Researcher: The target is a KTSC domain-containing protein from Terriglobus: MTGSIRAMRYDEVGQVLTVDFRDWAGTTRYFEVPPAEWAALSAVFQKAAYLQQVLHPRHRSEHLQAA

The starting nanobody, numbered sequentially along its chain, is: ELQLVESGGGLVQAGGSLTVSCAASGDTSRIESMGWSRQAPGKERELVAEIKRSGIINYADTVKGRFTISRDNAKNTLYLQMNSLKPEDTAMYYCAARPVISPTEFEIHWGQGTQVTVSG

This is the structural model for those sequences.
């Protein structure tokens, strides 16, 4: 799962991070993500690991299966 | 559309060396970074190496000192020189490219992969 990110989009005003996964694994939205955390995620090498280990446990999220 | 085609995979003995290549074509303008990931049977895809447009290079700890990533910008070709290969390096190796989109967007384009098999 962690190496399967296809795309990410950050809504700076709403502070929502949207992550699309490969292989029909769907989409997860993370709420109340400050711009500093988006910047940290953008800067790290192992983005999938950072997402899973740091960001995911600290934020409410919503998962949508692939359409 | 950006297209990535890997080549150079094959069978190699433990301790040996192999270079894989990735030719980028199509919409190759404004690529922010390129890299290599690998996926062994039954495992998650692992990011192995990355080279940014700035020239900054990152490696996974499992390959540091053994693998070298490089890029020929004139040919839009990415290379991964793999030395001191181990059986656990056996995997499908995928080229990845991250185009410049916007400060708030991130997208990865993936190739079809090239198989590297390390025996012995």
């Amino acid at each position: 799962m962690t190496g399967s990110i296809r795309a990410m989009r950050y809504d700076e005003v709403g502070q929502v991070l949207t992550v699309d996964f490969r292989d029909w694994a769907g989409t997860t939205r993370y709420f109340e993500v400050p711009p500093a955390e988006w910047a940290a995620l953008s800067a790290v090498f192992q983005k999938a690991a950072y997402l899973q280990q740091v960001l995911h446990p600290r934020h409410r999220s919503e998962h949508l299966q692939a359409a | 559309e950006l297209q990535l085609v890997e080549s150079g995979g094959g069978l190699v003995q433990a301790g040996g060396s192999l270079t894989v290549s990735c030719a980028a074509s199509g919409d190759t303008s404004r690529i922010e970074s390129m890299g290599w990931s690998r996926q062994a049977p039954g495992k998650e895809r692992e990011l192995v190496a990355e080279i940014k447009r700035s020239g900054i290079i990152n490696y996974a700890d499992t390959v540091k000192g053994r693998f070298t990533i490089s890029r020929d910008n004139a040919k839009n070709t990415l290379y991964l020189q793999m030395n001191s290969l181990k059986p656990e390096d056996t995997a499908m190796y995928y080229c990845a490219a991250r185009p410049v989109i916007s400060p708030t967007e991130f997208e990865i384009h993936w190739g079809q992969g090239t198989q590297v098999t390390v025996s012995g």

Modeller: All structures and binding changes here are computed predictions, not laboratory measurements.

Researcher: Binder Arg98, in CDR3, has no lasting contact with the target. What does Arg98Gln do?

Modeller: The mutant is expected to be a much stronger binder and becomes the parent. The pose shifts, and Gln98 rests against target Phe45 and Lys47, hydrogen bonding to Lys47 and the Phe45 backbone. A shorter, neutral side chain probably suits the spot beside that lysine better than a positive one.

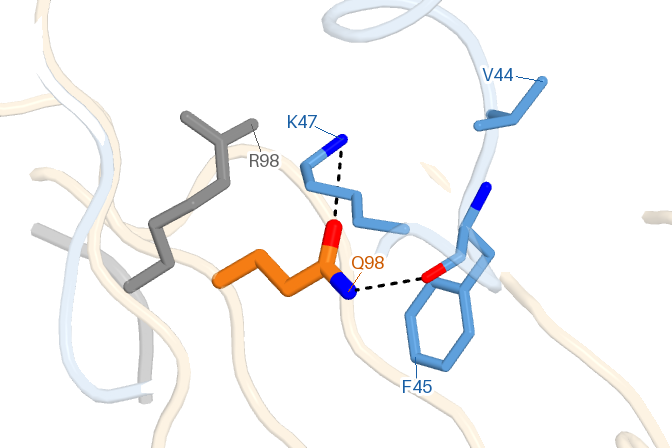
Arg98Gln with target Val44, Phe45 and Lys47, showing the old side chain in gray, the new in orange and target residues in blue. Each close-up shows one of several predicted models, with close polar atoms joined by dashes; the discussion ignores those that don't recur across predictions.

Researcher: Binder Gly35, in CDR1, just grazes target Phe45. What about Gly35Glu?

Modeller: It ranks far lower. Glu35 finds no stable partner, the binder moves, and its Ser33 and Ala96 come off target Phe45. There may be too little room for a side chain here.

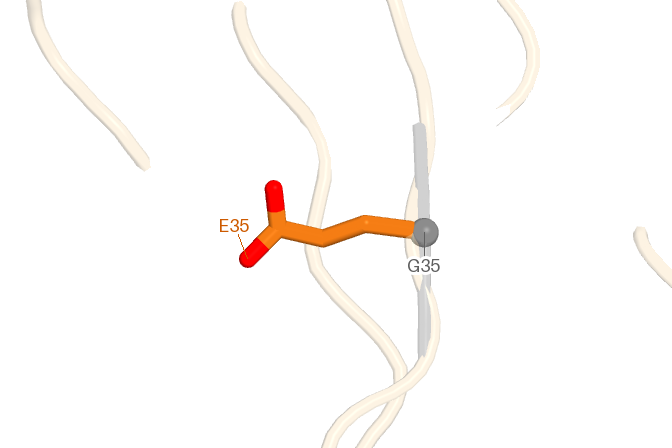
Gly35Glu, with the old binder laid onto the new pose.

Researcher: And Gln98Asn, shortening the amide that meets target Phe45 and Lys47?

Modeller: Computed binding goes down sharply. The pose changes, and Asn98 holds neither contact. With the same chemistry and one less methylene, it probably cannot reach.

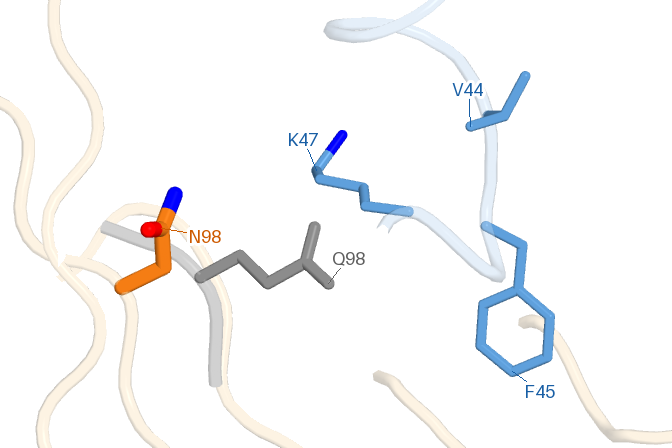
Gln98Asn with target Val44, Phe45 and Lys47.

Researcher: Binder Glu107, in CDR3, only brushes target Arg6 and Ala7. How does Glu107His fare?

Modeller: The calculation strongly disfavors it and yields no reliable pose. Losing a negative charge near target Arg6 might matter, but such light contacts do not explain so large a drop.

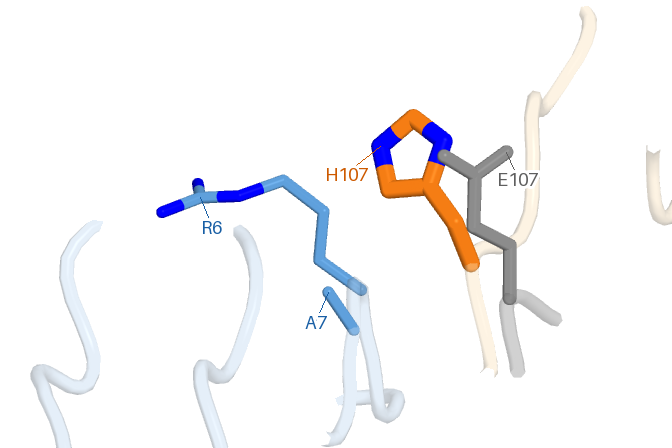
Glu107His with target Arg6 and Ala7.

Researcher: Binder Phe106 pairs backbones with target Met8 and lies against Trp38, Ser42 and Lys47. What if it changes along with its lightly engaged neighbour, in Phe106Tyr+Glu107Asp?

Modeller: That mutant ranks far lower. Tyr106 keeps the backbone bond but now lies against target Ile5, Met8 and Lys47, while Asp107 still only skims Arg6 and Ala7. Binder Gln98 loses its bond to target Phe45. Either the added hydroxyl or the shorter acid could be responsible.

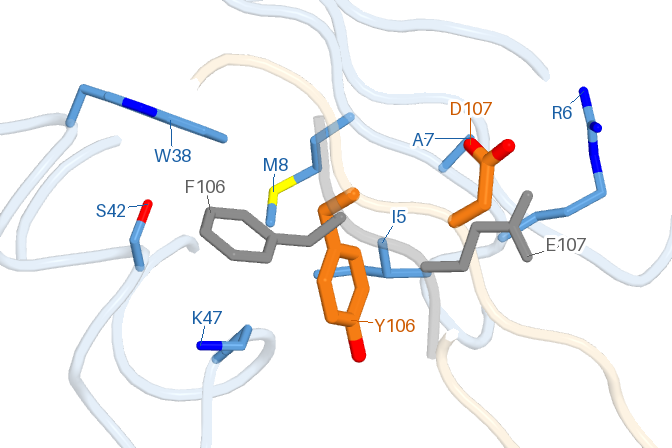
Phe106Tyr+Glu107Asp with target Ile5, Arg6, Ala7, Met8, Trp38, Ser42 and Lys47.

Researcher: What about Glu107Gln alone, at that faint contact with target Arg6 and Ala7?

Modeller: It is expected to be a weaker binder. The local contact stays faint, but the pose shifts and binder Ser33 and Ala96 leave target Phe45. Glutamine is close to glutamate in size, which suggests the charge contributes.

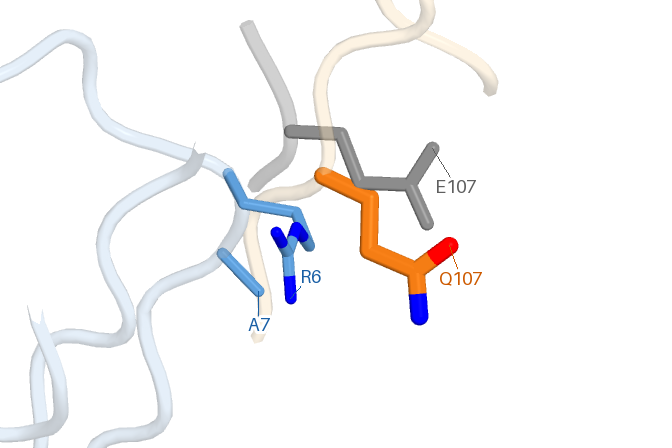
Glu107Gln with target Arg6 and Ala7.

Researcher: In CDR3, Ala96 sits against target Phe45, and Gln98 engages both Phe45 and Lys47. What does Ala96Trp+Gln98Tyr do?

Modeller: Computed binding goes down steeply, and no dependable pose emerges. Two large rings probably crowd target Phe45, though their effects cannot be separated.

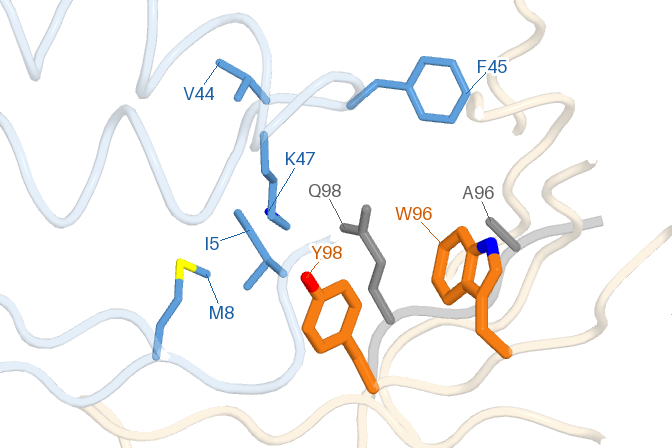
Ala96Trp+Gln98Tyr with target Ile5, Met8, Val44, Phe45 and Lys47.

Researcher: And Glu107Ile, putting a hydrophobic group where the acid skims target Arg6 and Ala7?

Modeller: It ranks much lower. Ile107 touches them just as lightly, while the binder shifts and loses some packing on target Phe45. This fits a longer-range electrostatic role for the glutamate, although no salt bridge appears.

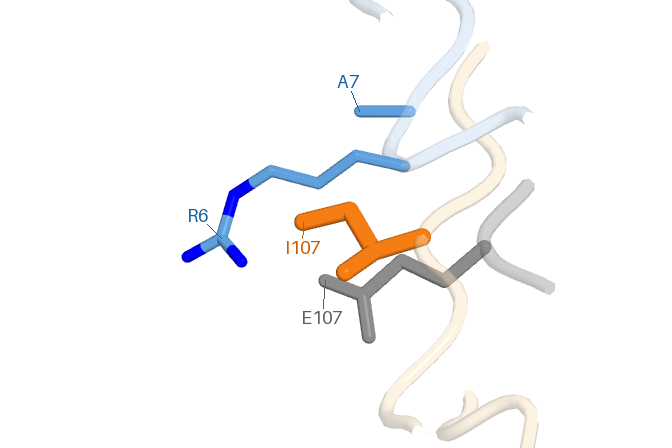
Glu107Ile with target Arg6 and Ala7.

Researcher: Binder Gln98 bonds to target Phe45 and Lys47, and binder Phe106 leans on target Trp38, Ser42 and Lys47. How does Gln98His+Phe106Ile compare?

Modeller: It ranks higher and becomes the parent. His98 stays against target Phe45 and Lys47 without the glutamine's hydrogen bonds, and Ile106 keeps the phenylalanine's contacts, including the backbone bond to target Met8. New hydrogen bonds join binder Arg45 to target Gln46 and binder His109 to target Arg22. The pair may let CDR3 settle better, but neither substitution can be credited alone.

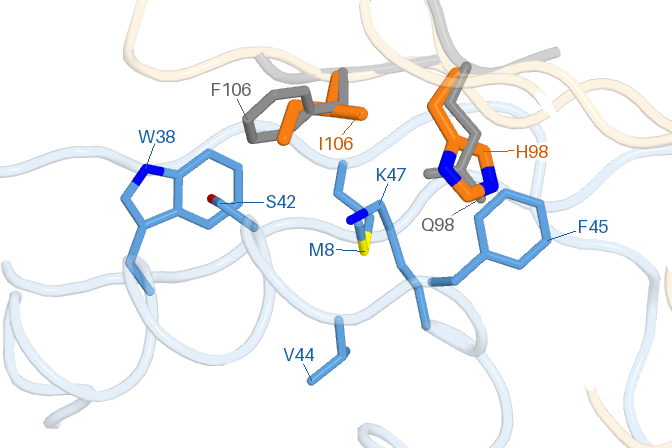
Gln98His+Phe106Ile with target Met8, Trp38, Ser42, Val44, Phe45 and Lys47.

Researcher: What does His109Pro do to the CDR3 residue now bonded to target Arg22?

Modeller: It is heavily disfavored, and the binder cannot be placed with confidence. Proline cannot offer histidine's hydrogen bond and also constrains the backbone, so it may disturb this stretch in both ways.

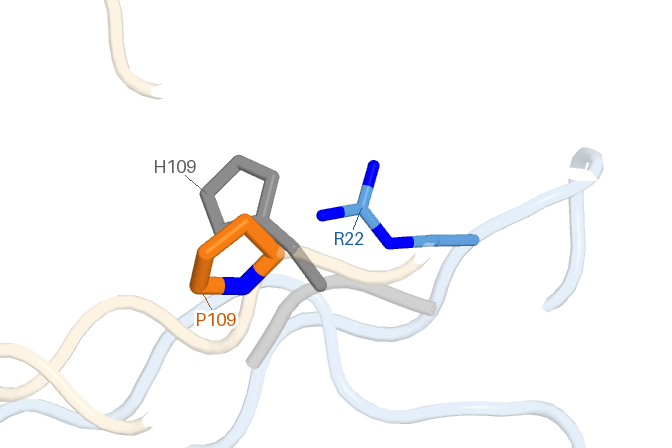
His109Pro with target Arg22.

Researcher: Binder Gly35 grazes target Phe45, while Thr104 in CDR3 pairs backbones with target Tyr10 and contacts Tyr10 and Glu12. What about Gly35Leu+Thr104Glu?

Modeller: It is expected to be a far weaker binder. Glu104 keeps the Tyr10 contacts but brings its negative charge close to target Glu12. Leu35 makes no lasting contact, and in the shifted pose binder Ala96 and His98 leave target Phe45. Repulsion, crowding or both could be the cause.

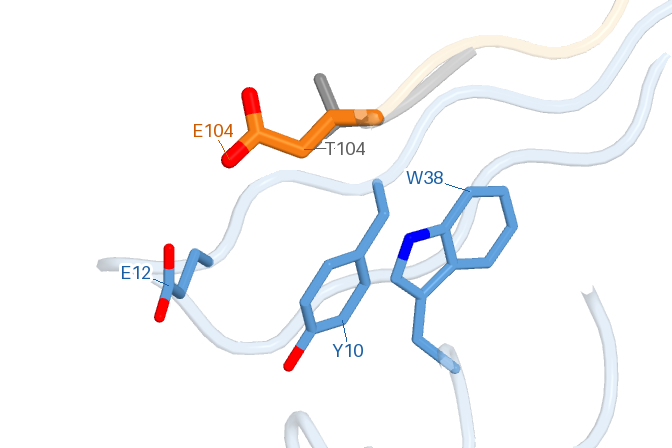
Thr104Glu with target Tyr10, Glu12 and Trp38.

Researcher: Ile108, in CDR3, lies against target Ile5 and Lys47, with backbone hydrogen bonds to target Arg6 and Arg22. How does Ile108Glu fare?

Modeller: The calculation favors it, and it becomes the parent. Glu108 keeps the Ile5 contact and both bonds but no longer lies against Lys47, while binder Ile106 gains packing with target Met8. An acid plausibly suits the positive surroundings of target Arg6, Arg22 and Lys47, though no direct salt bridge is seen.

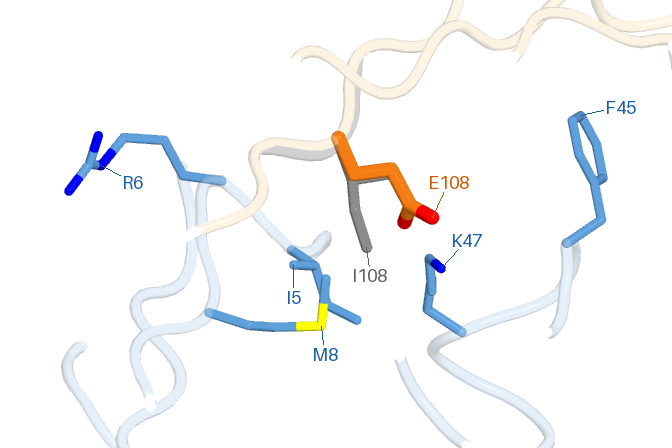
Ile108Glu with target Ile5, Arg6, Met8, Phe45 and Lys47.

Researcher: Met34, in CDR1, makes only marginal contact with target Phe45. What about Met34Asp?

Modeller: Computed binding is essentially unchanged, so the parent stays. Asp34 is equally marginal, suggesting this side chain contributes little to the interface.

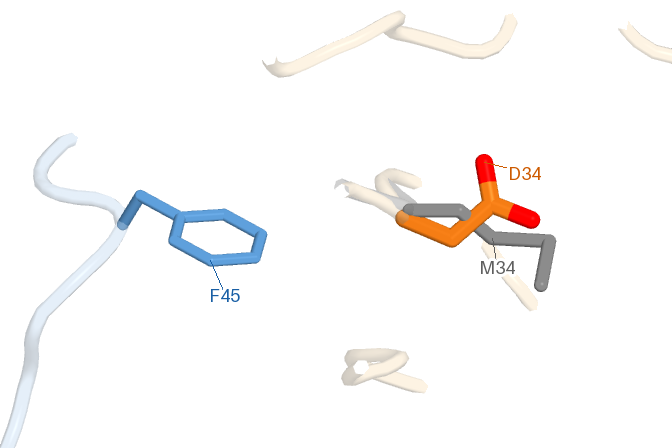
Met34Asp with target Phe45.

Researcher: In CDR3, Pro103 makes a backbone hydrogen bond to target Trp38, and Glu105 rests on target Arg9. What does Pro103Val+Glu105Leu do?

Modeller: It ranks about the same and is not carried forward. Both contacts persist, probably because the backbone bond needs no proline and leucine can also lie along arginine's carbon chain.

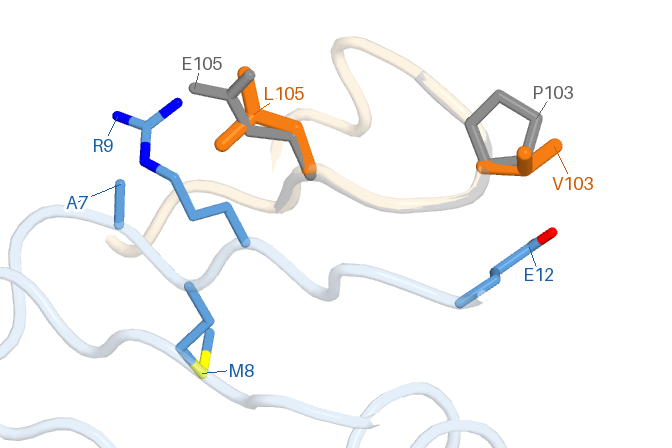
Pro103Val+Glu105Leu with target Ala7, Met8, Arg9 and Glu12.

Researcher: And Gly35His, at the glycine that brushes target Phe45?

Modeller: It ranks far lower. His35 hardly engages Phe45, binder Ala96 and His98 lose their hold on that ring, and binder Arg45 loses its bond to target Gln46. As with glutamate and leucine, added bulk probably keeps Phe45 from seating.

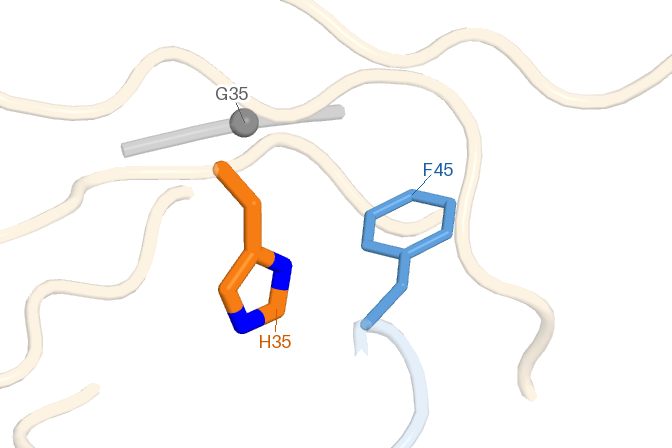
Gly35His with target Phe45.

Researcher: Binder His98 sits against target Phe45 and Lys47. How does His98Asp compare?

Modeller: Computed binding goes down greatly, leaving no trustworthy pose. An acid might seem suited to the lysine, but aspartate, like asparagine, is probably too short to fill this site.

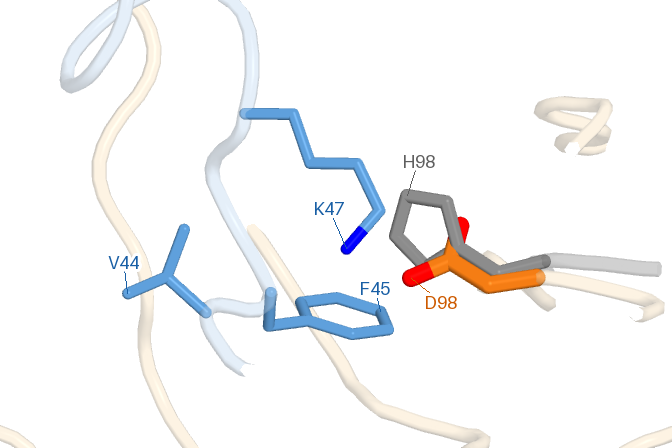
His98Asp with target Val44, Phe45 and Lys47.

Researcher: Which design ranks highest overall?

Modeller: The one carrying Arg98His+Phe106Ile+Ile108Glu relative to the start. It is expected to be a far stronger binder than the starting design, and its interface is predicted with confidence. Its sequence is: ELQLVESGGGLVQAGGSLTVSCAASGDTSRIESMGWSRQAPGKERELVAEIKRSGIINYADTVKGRFTISRDNAKNTLYLQMNSLKPEDTAMYYCAAHPVISPTEIEEHWGQGTQVTVSG

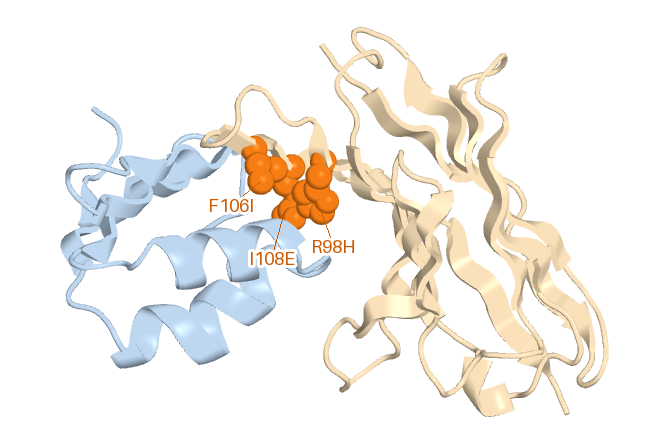
The whole final complex, with the target pale blue, the binder pale orange and side chains that differ from the start as orange spheres.

Researcher: What does this target want from a binder?

Modeller: The predictions favor a snug seat for target Phe45, formed by binder Leu47, Glu50, Ala96 and His98. Binder position 98 does best with a medium-sized, largely neutral side chain, glutamine or histidine, that reaches both target Phe45 and Lys47. Glycine is preferred at binder position 35, and 96 should probably stay small.

They also favor a CDR3 that runs along the target's strand, with binder residues 104, 106 and 108 pairing backbones with target Tyr10, Met8 and Arg6. The preferred side chains there are threonine at 104, a hydrophobic one such as isoleucine at 106 against target Met8, Trp38 and Ser42, glutamates at 107 and 108, and histidine at 109 for target Arg22. Binder positions 34, 103 and 105 appear more tolerant.

The calculation disfavors bulk at binder position 35, arginine or short polar residues at 98, replacing Glu107, and proline at 109. Large rings at 96 and 98, tyrosine at 106 and an acid at 104 beside target Glu12 also look unfavorable, though that evidence comes only from paired substitutions.